Tuning a minibinder against a MobA-like NTP transferase domain

The target, a MobA-like NTP transferase domain-containing protein from Oscillospiraceae: MNLSLVVLAAGASRRFGAANKLLQPLAGKPLLCHTLDLVQGLPVAPKVAVCSAETIPLAKAAGFTVLLNPQPELGQSHSLRLGLAGCRQSDGCLFLTGDQPFLSAGTLQRLIAAWESDPGGIWGCEFEGRFSIPSIFPATVYEELLAQGGDVGGREVMRAHPELVHTISAPPQEHFDIDTQADLLAALQQ

The starting binder, 66 residues long: NEELYKELIEKLAELTGYSKEEIEKFAKKNPDIFEEVLESLEEMPPFNRDVYIEIFAEYVKKKLSQ

Structure prediction before any mutation:
Amino acid sequence: MNLSLVVLAAGASRRFGAANKLLQPLAGKPLLCHTLDLVQGLPVAPKVAVCSAETIPLAKAAGFTVLLNPQPELGQSHSLRLGLAGCRQSDGCLFLTGDQPFLSAGTLQRLIAAWESDPGGIWGCEFEGRFSIPSIFPATVYEELLAQGGDVGGREVMRAHPELVHTISAPPQEHFDIDTQADLLAALQQ
Amino acid sequence: NEELYKELIEKLAELTGYSKEEIEKFAKKNPDIFEEVLESLEEMPPFNRDVYIEIFAEYVKKKLSQ
Repeated sequence: MNLSLVVLAAGASRRFGAANKLLQPLAGKPLLCHTLDLVQGLPVAPKVAVCSAETIPLAKAAGFTVLLNPQPELGQSHSLRLGLAGCRQSDGCLFLTGDQPFLSAGTLQRLIAAWESDPGGIWGCEFEGRFSIPSIFPATVYEELLAQGGDVGGREVMRAHPELVHTISAPPQEHFDIDTQADLLAALQQ
Repeated sequence: NEELYKELIEKLAELTGYSKEEIEKFAKKNPDIFEEVLESLEEMPPFNRDVYIEIFAEYVKKKLSQ
């Protein structure tokens, strides 16, 4: 069994102001690079990053296959479709965002192991009683994820297949997303 | 890659309904975007390219209609 990886790195940073949050330094490197570095040791191939023009150089330097999303305003479901289009020959696809700097390799390894135990399942992390990214979608649902319609994303697919949906627990601090300048400041104090 | 560029222009014309000349004119006005898209297509397996090009064609069609 093989697992592909998609990092969603094309976000518009609408709540962050004029700057691209993924380029902002956190603990000596750009925010996005925390995710890109984290996944280097994982048993995943290919590694794909869906990027804006600004994030492309970081993903290329990290050895990712880069796919440009010129319409980040269409949301993460559009980026998910783009990324999956570049790597759909795998048995499953692991999705990550570039804005969770405290995510751990241990959590990702447990998620992969959980998926390997039931590879027809849709696996994610539980946060506040909800399924959240990082997540793995099995190849059996790829066509549904790729379907036309714009807003059809992981949620619609999970709603159609509730029996396939599983979660692992993860430390709450690992779900911390950087969305605002205040979030970045809070992360810097860690 | 000249061969992949020609293939991209042909597929975009088919998918958007614009002529090859219109697509090439758009590509010349947006060289950075097309360069990155071509690089992405070169790095992915050929059997994955069709879906990615379909999604990019949505973008091109929208831009040409504005």

The site combines a target strand, Thr65 to Leu68, the following loop with Pro70 and Gln71, and a helix carrying His78, Arg81, Leu82 and Ala85. Ile56 and Lys60 lie on another target helix. The binder meets this surface with its third and fourth helices.

Structures and outcomes are computed, not measured: changes in binding reflect how a predictive model rates each variant's interface. Every round swaps binder residues in the working design, the best so far, and is compared with it.

Problem 1. What follows from swapping Glu36 to Val and Tyr59 to Asn?

Solution. Predicted affinity decreases sharply, and the binder cannot be placed reliably. Glu36, in the third helix, has a salt bridge to target Lys60, while Tyr59, in the fourth, rests on target Pro70 and Gln71. The swaps remove a charge and a ring, and either loss could matter.

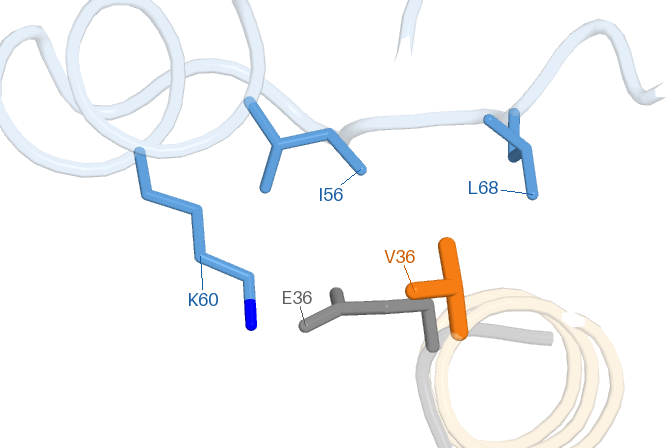
Glu36 to Val near target Ile56, Lys60 and Leu68, with the old side chain gray, the new one orange and target residues blue. Here and below, any dashes link polar atoms that lie close in one sampled model; the text counts only contacts that most of the models share.

Problem 2. How does the binder fare with Glu39 to Asp and Ile55 to Trp?

Solution. It ranks worse, with no trustworthy pose. Glu39 in the third helix pairs with target Lys60, and Ile55 in the fourth lies against target Arg81 and Leu82. Asp may fall short, or Trp may crowd its neighbors.

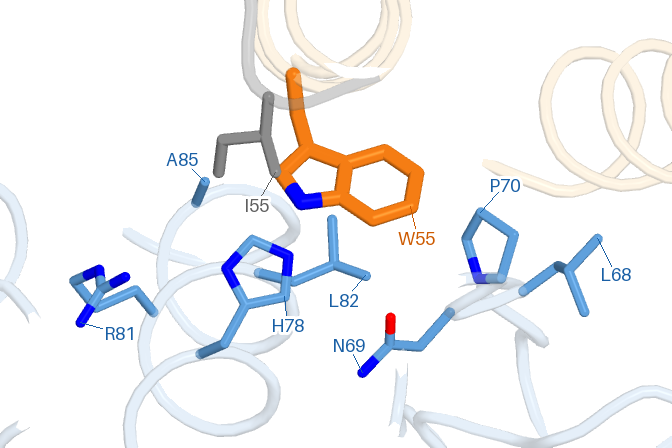
Ile55 to Trp among target Pro70, His78, Arg81 and Leu82.

Problem 3. What does Asp50 to His do in the fourth helix?

Solution. The variant ranks far better and becomes the working design. Neither side chain touches the target steadily, so losing the negative charge presumably acts indirectly. Binder Ser40 gains a hydrogen bond to the target's Leu68 backbone, and binder Glu43 and Met44 settle on target Thr65 and Leu67. Glu36 loses its salt bridge.

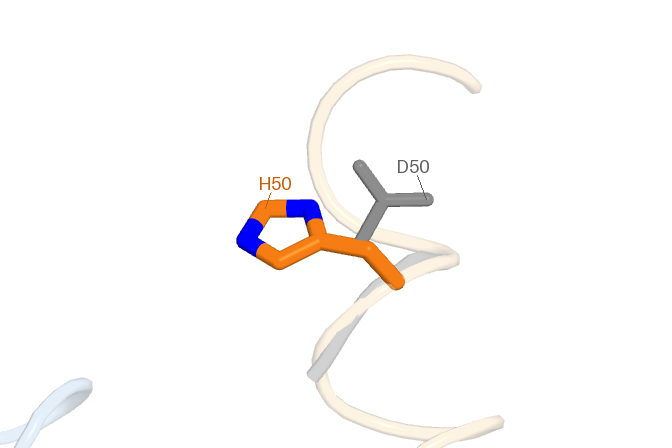
Asp50 to His, with the old binder laid onto the new pose and no target residue close enough to draw.

Problem 4. What happens with Phe56 to Thr and Tyr59 to Phe, both in the fourth helix?

Solution. The pair is predicted to be very harmful. Phe56 covers target Pro70, which Thr only grazes. Phe59 keeps its predecessor's contact with target Gln71, adds a backbone hydrogen bond to it and reaches Pro70. Thinner packing at position 56 may be responsible, but this round cannot separate the swaps.

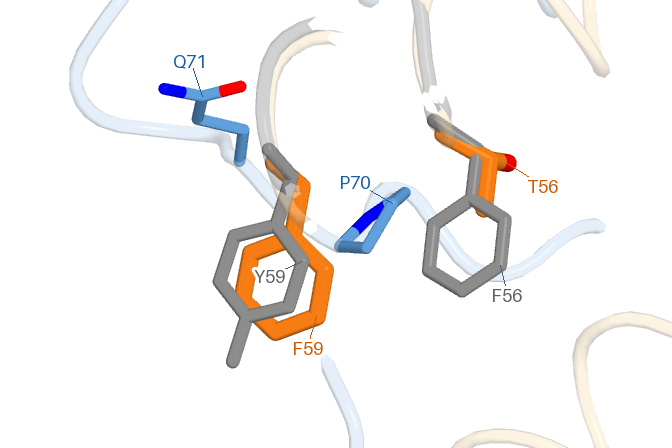
Phe56 to Thr and Tyr59 to Phe beside target Pro70 and Gln71.

Problem 5. What is the effect of Glu43 to Ser, at the end of the third helix?

Solution. It is predicted to be harmless, with no gain, so Glu stays. Glu leans on target Thr65, whereas Ser merely brushes the strand and Gly86. The acidic side chain apparently contributes little.

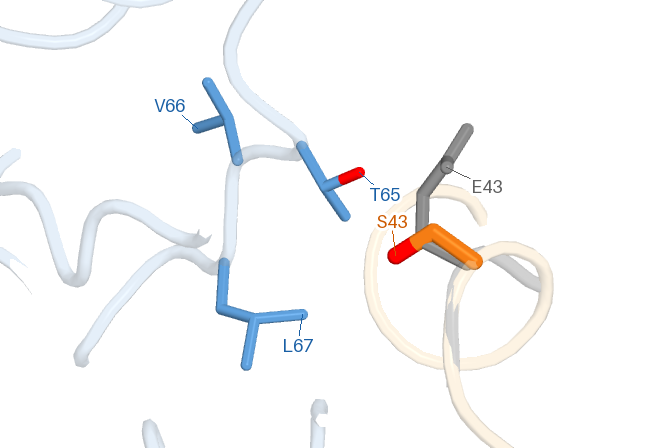
Glu43 to Ser beside target Thr65, Val66 and Leu67.

Problem 6. How does Met44 to Leu fare in the loop between the two helices?

Solution. The variant is predicted to bind much more weakly. Met touches target Leu67, Ala85 and Gly86. Leu misses Gly86, and neighboring binder Pro45 loses target Gly86 and Arg88. Both side chains are hydrophobic, so Met's longer, unbranched shape probably seats the loop better.

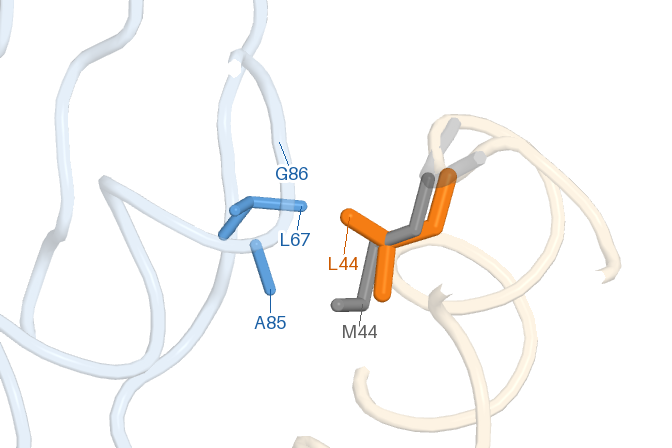
Met44 to Leu near target Leu67, Ala85 and Gly86.

Problem 7. What comes of Val51 to Gln in the fourth helix?

Solution. It ranks far worse, and the pose becomes uncertain. Val nestles against target Arg81 and Ala85. A longer, polar side chain is probably a poor match for this close nonpolar contact.

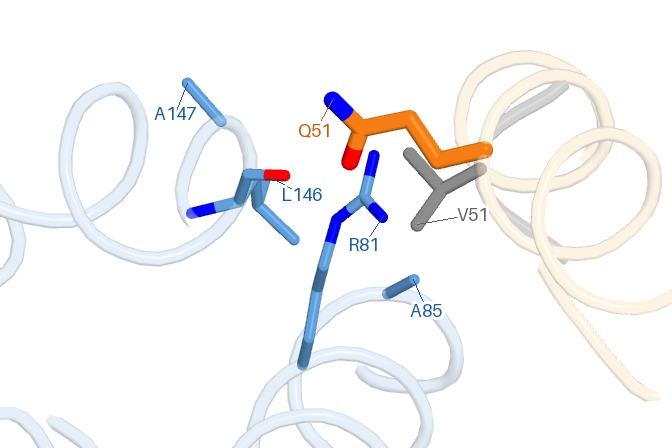
Val51 to Gln, laid onto the earlier pose, near target Arg81, Ala85 and Leu146.

Problem 8. What does Glu36 to Ile change?

Solution. Predicted affinity decreases. Both residues touch target Leu68, and binder Ile33 and Tyr59 even gain contacts, so packing does not explain the result. An acid may simply suit the neighborhood of target Lys60, even without a steady salt bridge.

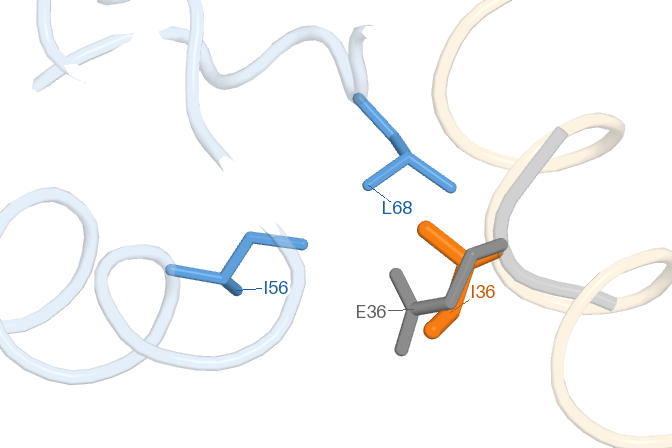
Glu36 to Ile near target Ile56 and Leu68.

Problem 9. How do Val37 to Met, Asn48 to Phe and Ile55 to Tyr act together?

Solution. They are predicted to be very harmful, leaving no dependable pose. Val37, in the third helix, only skims target Leu68. In the fourth, Asn48 hydrogen-bonds to the target's Ala85 backbone, which a Phe side chain cannot do, and Ile55 fits against target His78 and Leu82. All three replacements are larger, so crowding is plausible.

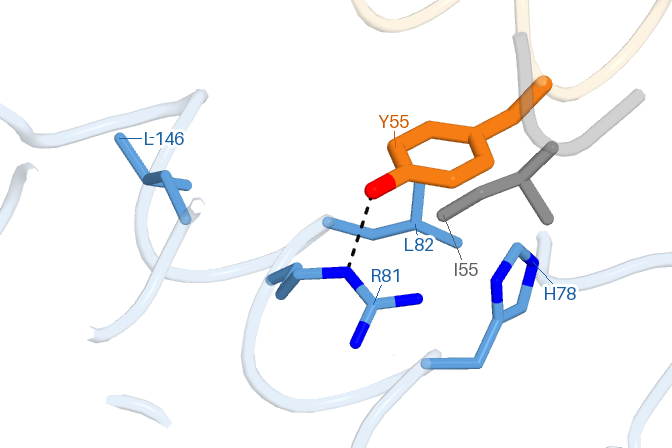
Ile55 to Tyr among target His78, Arg81, Leu82 and Leu146.

Problem 10. What results from Glu43 to Asn and Tyr52 to Trp?

Solution. The variant ranks far worse. Asn43 keeps target Thr65 and adds a hydrogen bond to the Val66 backbone. In the fourth helix, Trp52 gives up Tyr's hydrogen bond to the target's Leu68 backbone and its contact with Pro70, lying on Leu67, Leu68 and Leu82 instead. The bulky ring is the likelier culprit, though it is not tested alone.

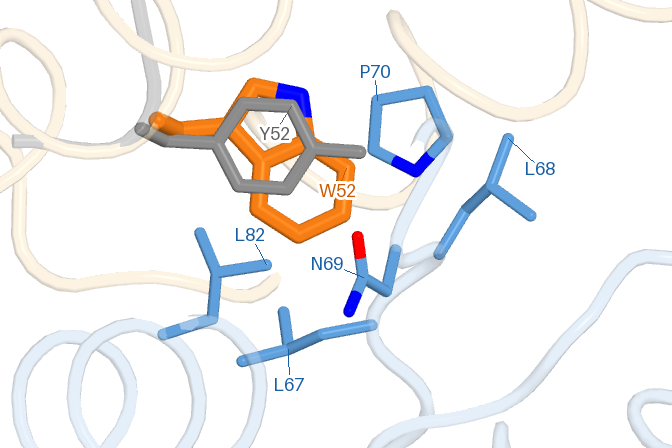
Tyr52 to Trp among target Leu67, Leu68, Pro70 and Leu82.

Problem 11. What does Glu43 to Arg do?

Solution. This variant is predicted to bind more tightly and becomes the working design. Arg still rests on target Thr65 and also hydrogen-bonds to the Val66 backbone. That may outweigh sitting near the like charge of target Lys60, which loses its salt bridge with binder Glu39. Asn makes a similar bond in round 10, where the second swap obscures its value.

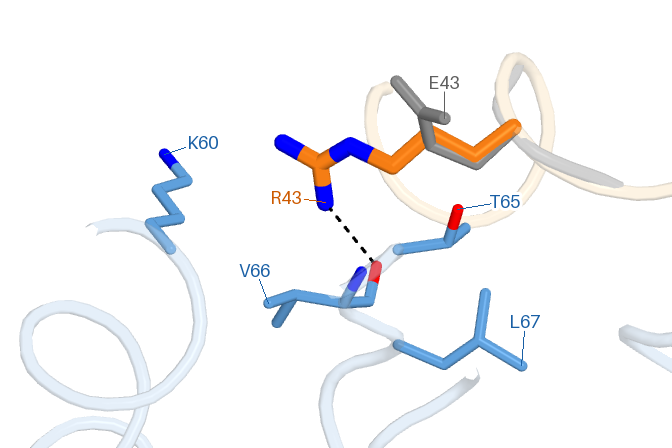
Arg replacing Glu43 near target Lys60, Thr65 and Val66.

Problem 12. What happens with Ser40 to Arg in the third helix?

Solution. Predicted affinity decreases steeply, and no convincing pose remains. Ser tucks against target Leu67 and hydrogen-bonds to the Leu68 backbone. So near the strand, there is probably no room for Arg.

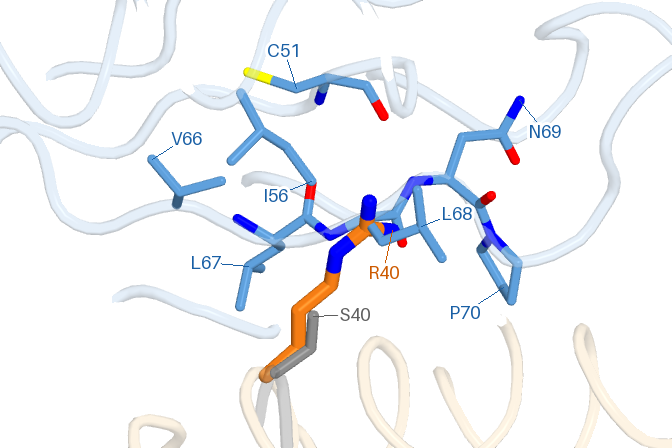
Ser40 to Arg, laid onto the earlier pose, near target Val66, Leu67 and Leu68.

Problem 13. How does the binder respond to Met44 to Gln, Pro45 to Ala and Val51 to Ala?

Solution. It ranks far worse and cannot be positioned with confidence. Met44 and Val51 flank target Ala85, and Pro45 lies along target Gly86 to Arg88. The swaps reduce nonpolar surface and may loosen the binder's loop, but their shares are unknown.

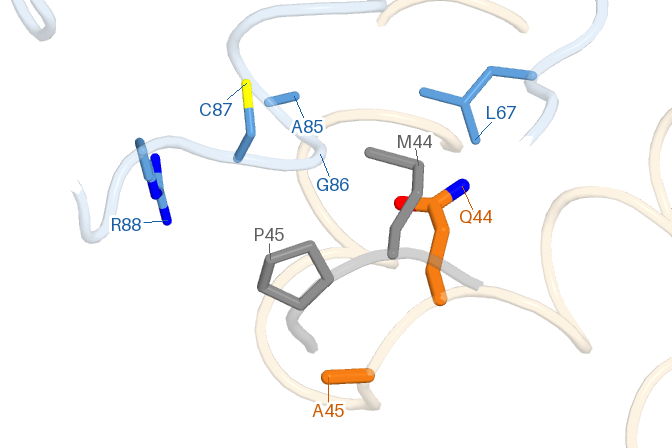
Met44 to Gln and Pro45 to Ala near target Leu67, Ala85, Gly86 and Arg88.

Problem 14. What follows from Tyr52 to Leu and Tyr59 to Phe?

Solution. The pair is predicted to be helpful, and both swaps are carried forward. Leu52 keeps target Pro70 and Leu82 without Tyr's hydrogen bond, and binder Met44 now reaches Leu82 too. Phe59 retains target Gln71 but loses Pro72 and Leu74. Since that hydrogen bond proves dispensable here, Trp's trouble in round 10 may be size.

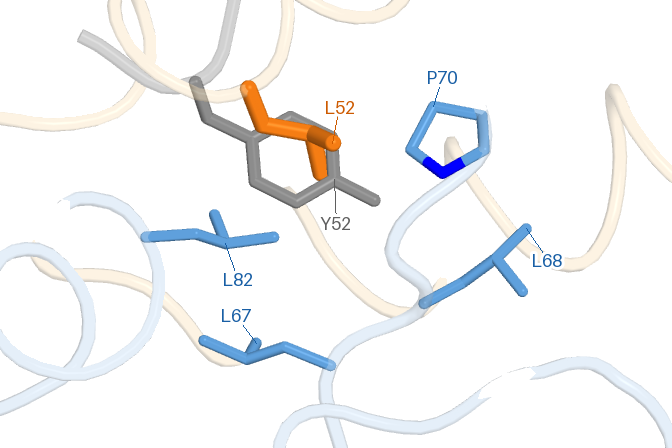
Tyr52 to Leu among target Leu67, Leu68, Pro70 and Leu82.

Problem 15. What is the combined effect of Tyr18 to Phe, Ile23 to Val and Phe56 to Thr?

Solution. Predicted affinity increases, and all three join the working design. Binder positions 18, in a loop, and 23, in the second helix, have no steady target contact before or after. Thr56 again only grazes target Pro70. Meanwhile binder Glu36 regains target Lys60, and binder Ile55 and Glu58 meet target Leu82 and Leu74, suggesting a small repositioning. Thr56 and Phe59, the pair from round 4, now coexist, so their effect evidently depends on the surrounding sequence.

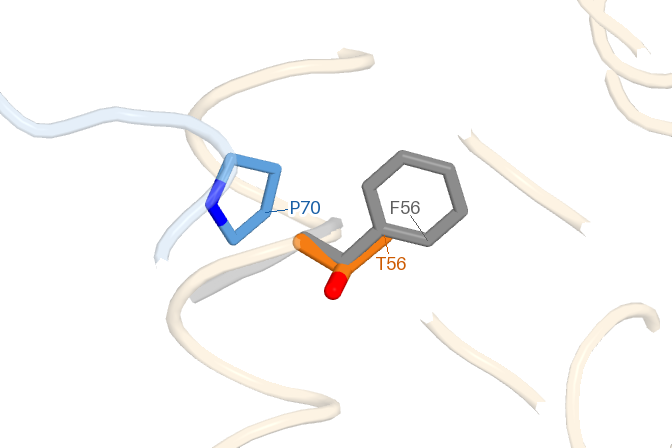
Phe56 to Thr beside target Pro70.

Problem 16. How do Pro45 to Trp, His50 to Trp and Phe59 to Asn fare?

Solution. The variant is predicted to bind far more weakly. Trp45 trades target Gly86 for Arg88. Trp50 reaches target Leu146 and Gln148, where His only brushes Arg81. Asn59 keeps target Pro70 and Gln71 and hydrogen-bonds to both. The new contacts may not repay the loss of a rigid proline and an aromatic ring.

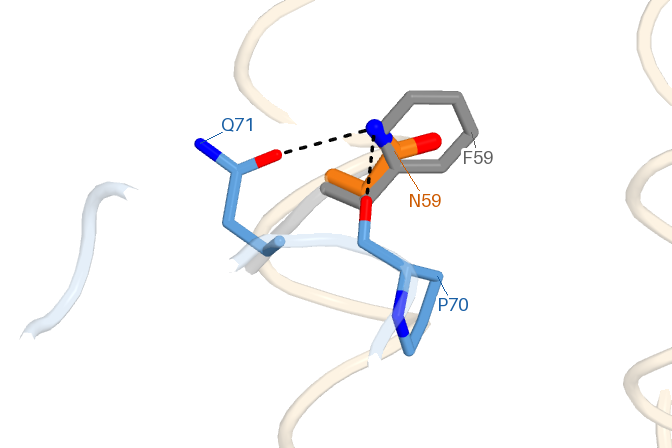
Phe59 to Asn beside target Pro70 and Gln71.

The best design overall comes from round 15. It carries Tyr18 to Phe, Ile23 to Val, Glu43 to Arg, Asp50 to His, Tyr52 to Leu, Phe56 to Thr and Tyr59 to Phe, and ranks far better than the start, with a confidently predicted interface.

Its sequence: NEELYKELIEKLAELTGFSKEEVEKFAKKNPDIFEEVLESLERMPPFNRHVLIEITAEFVKKKLSQ

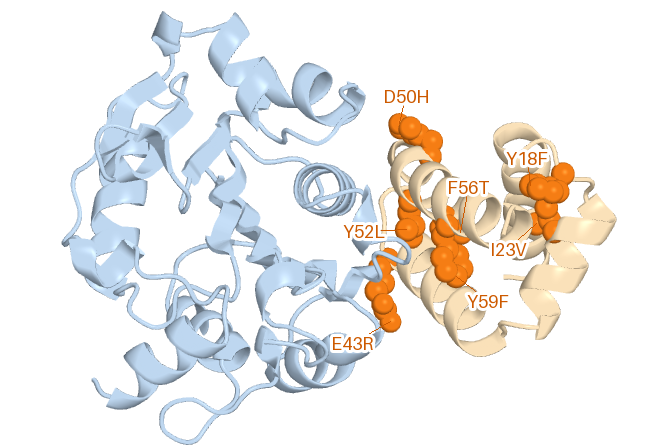
The final complex, with the target pale blue, the binder pale orange and side chains that differ from the start as orange spheres.

The predictions favor a closely fitted nonpolar center. Binder Met44, Val51, Leu52 and Ile55 cover the target patch around Leu67, Pro70, Leu82 and Ala85, with binder Pro45 on Gly86 and Phe59 on Pro70 and Gln71. Around that center they favor hydrogen bonds to the target's backbone, from a small Ser40 to Leu68, Arg43 to Val66 and Asn48 to Ala85. Acidic binder residues at 36 and 54 meet target Lys60 and Arg81, while His is preferred to Asp at binder position 50.

The clearest things to avoid in the binder, each tested alone, are Arg at 40, Leu at 44, Gln at 51 and Ile at 36. Large aromatics at 45, 48, 50 and 55, Trp at 52 and Asn at 59 are also suspect, though only from combined swaps. In these predictions, extra contacts do not by themselves make a better design.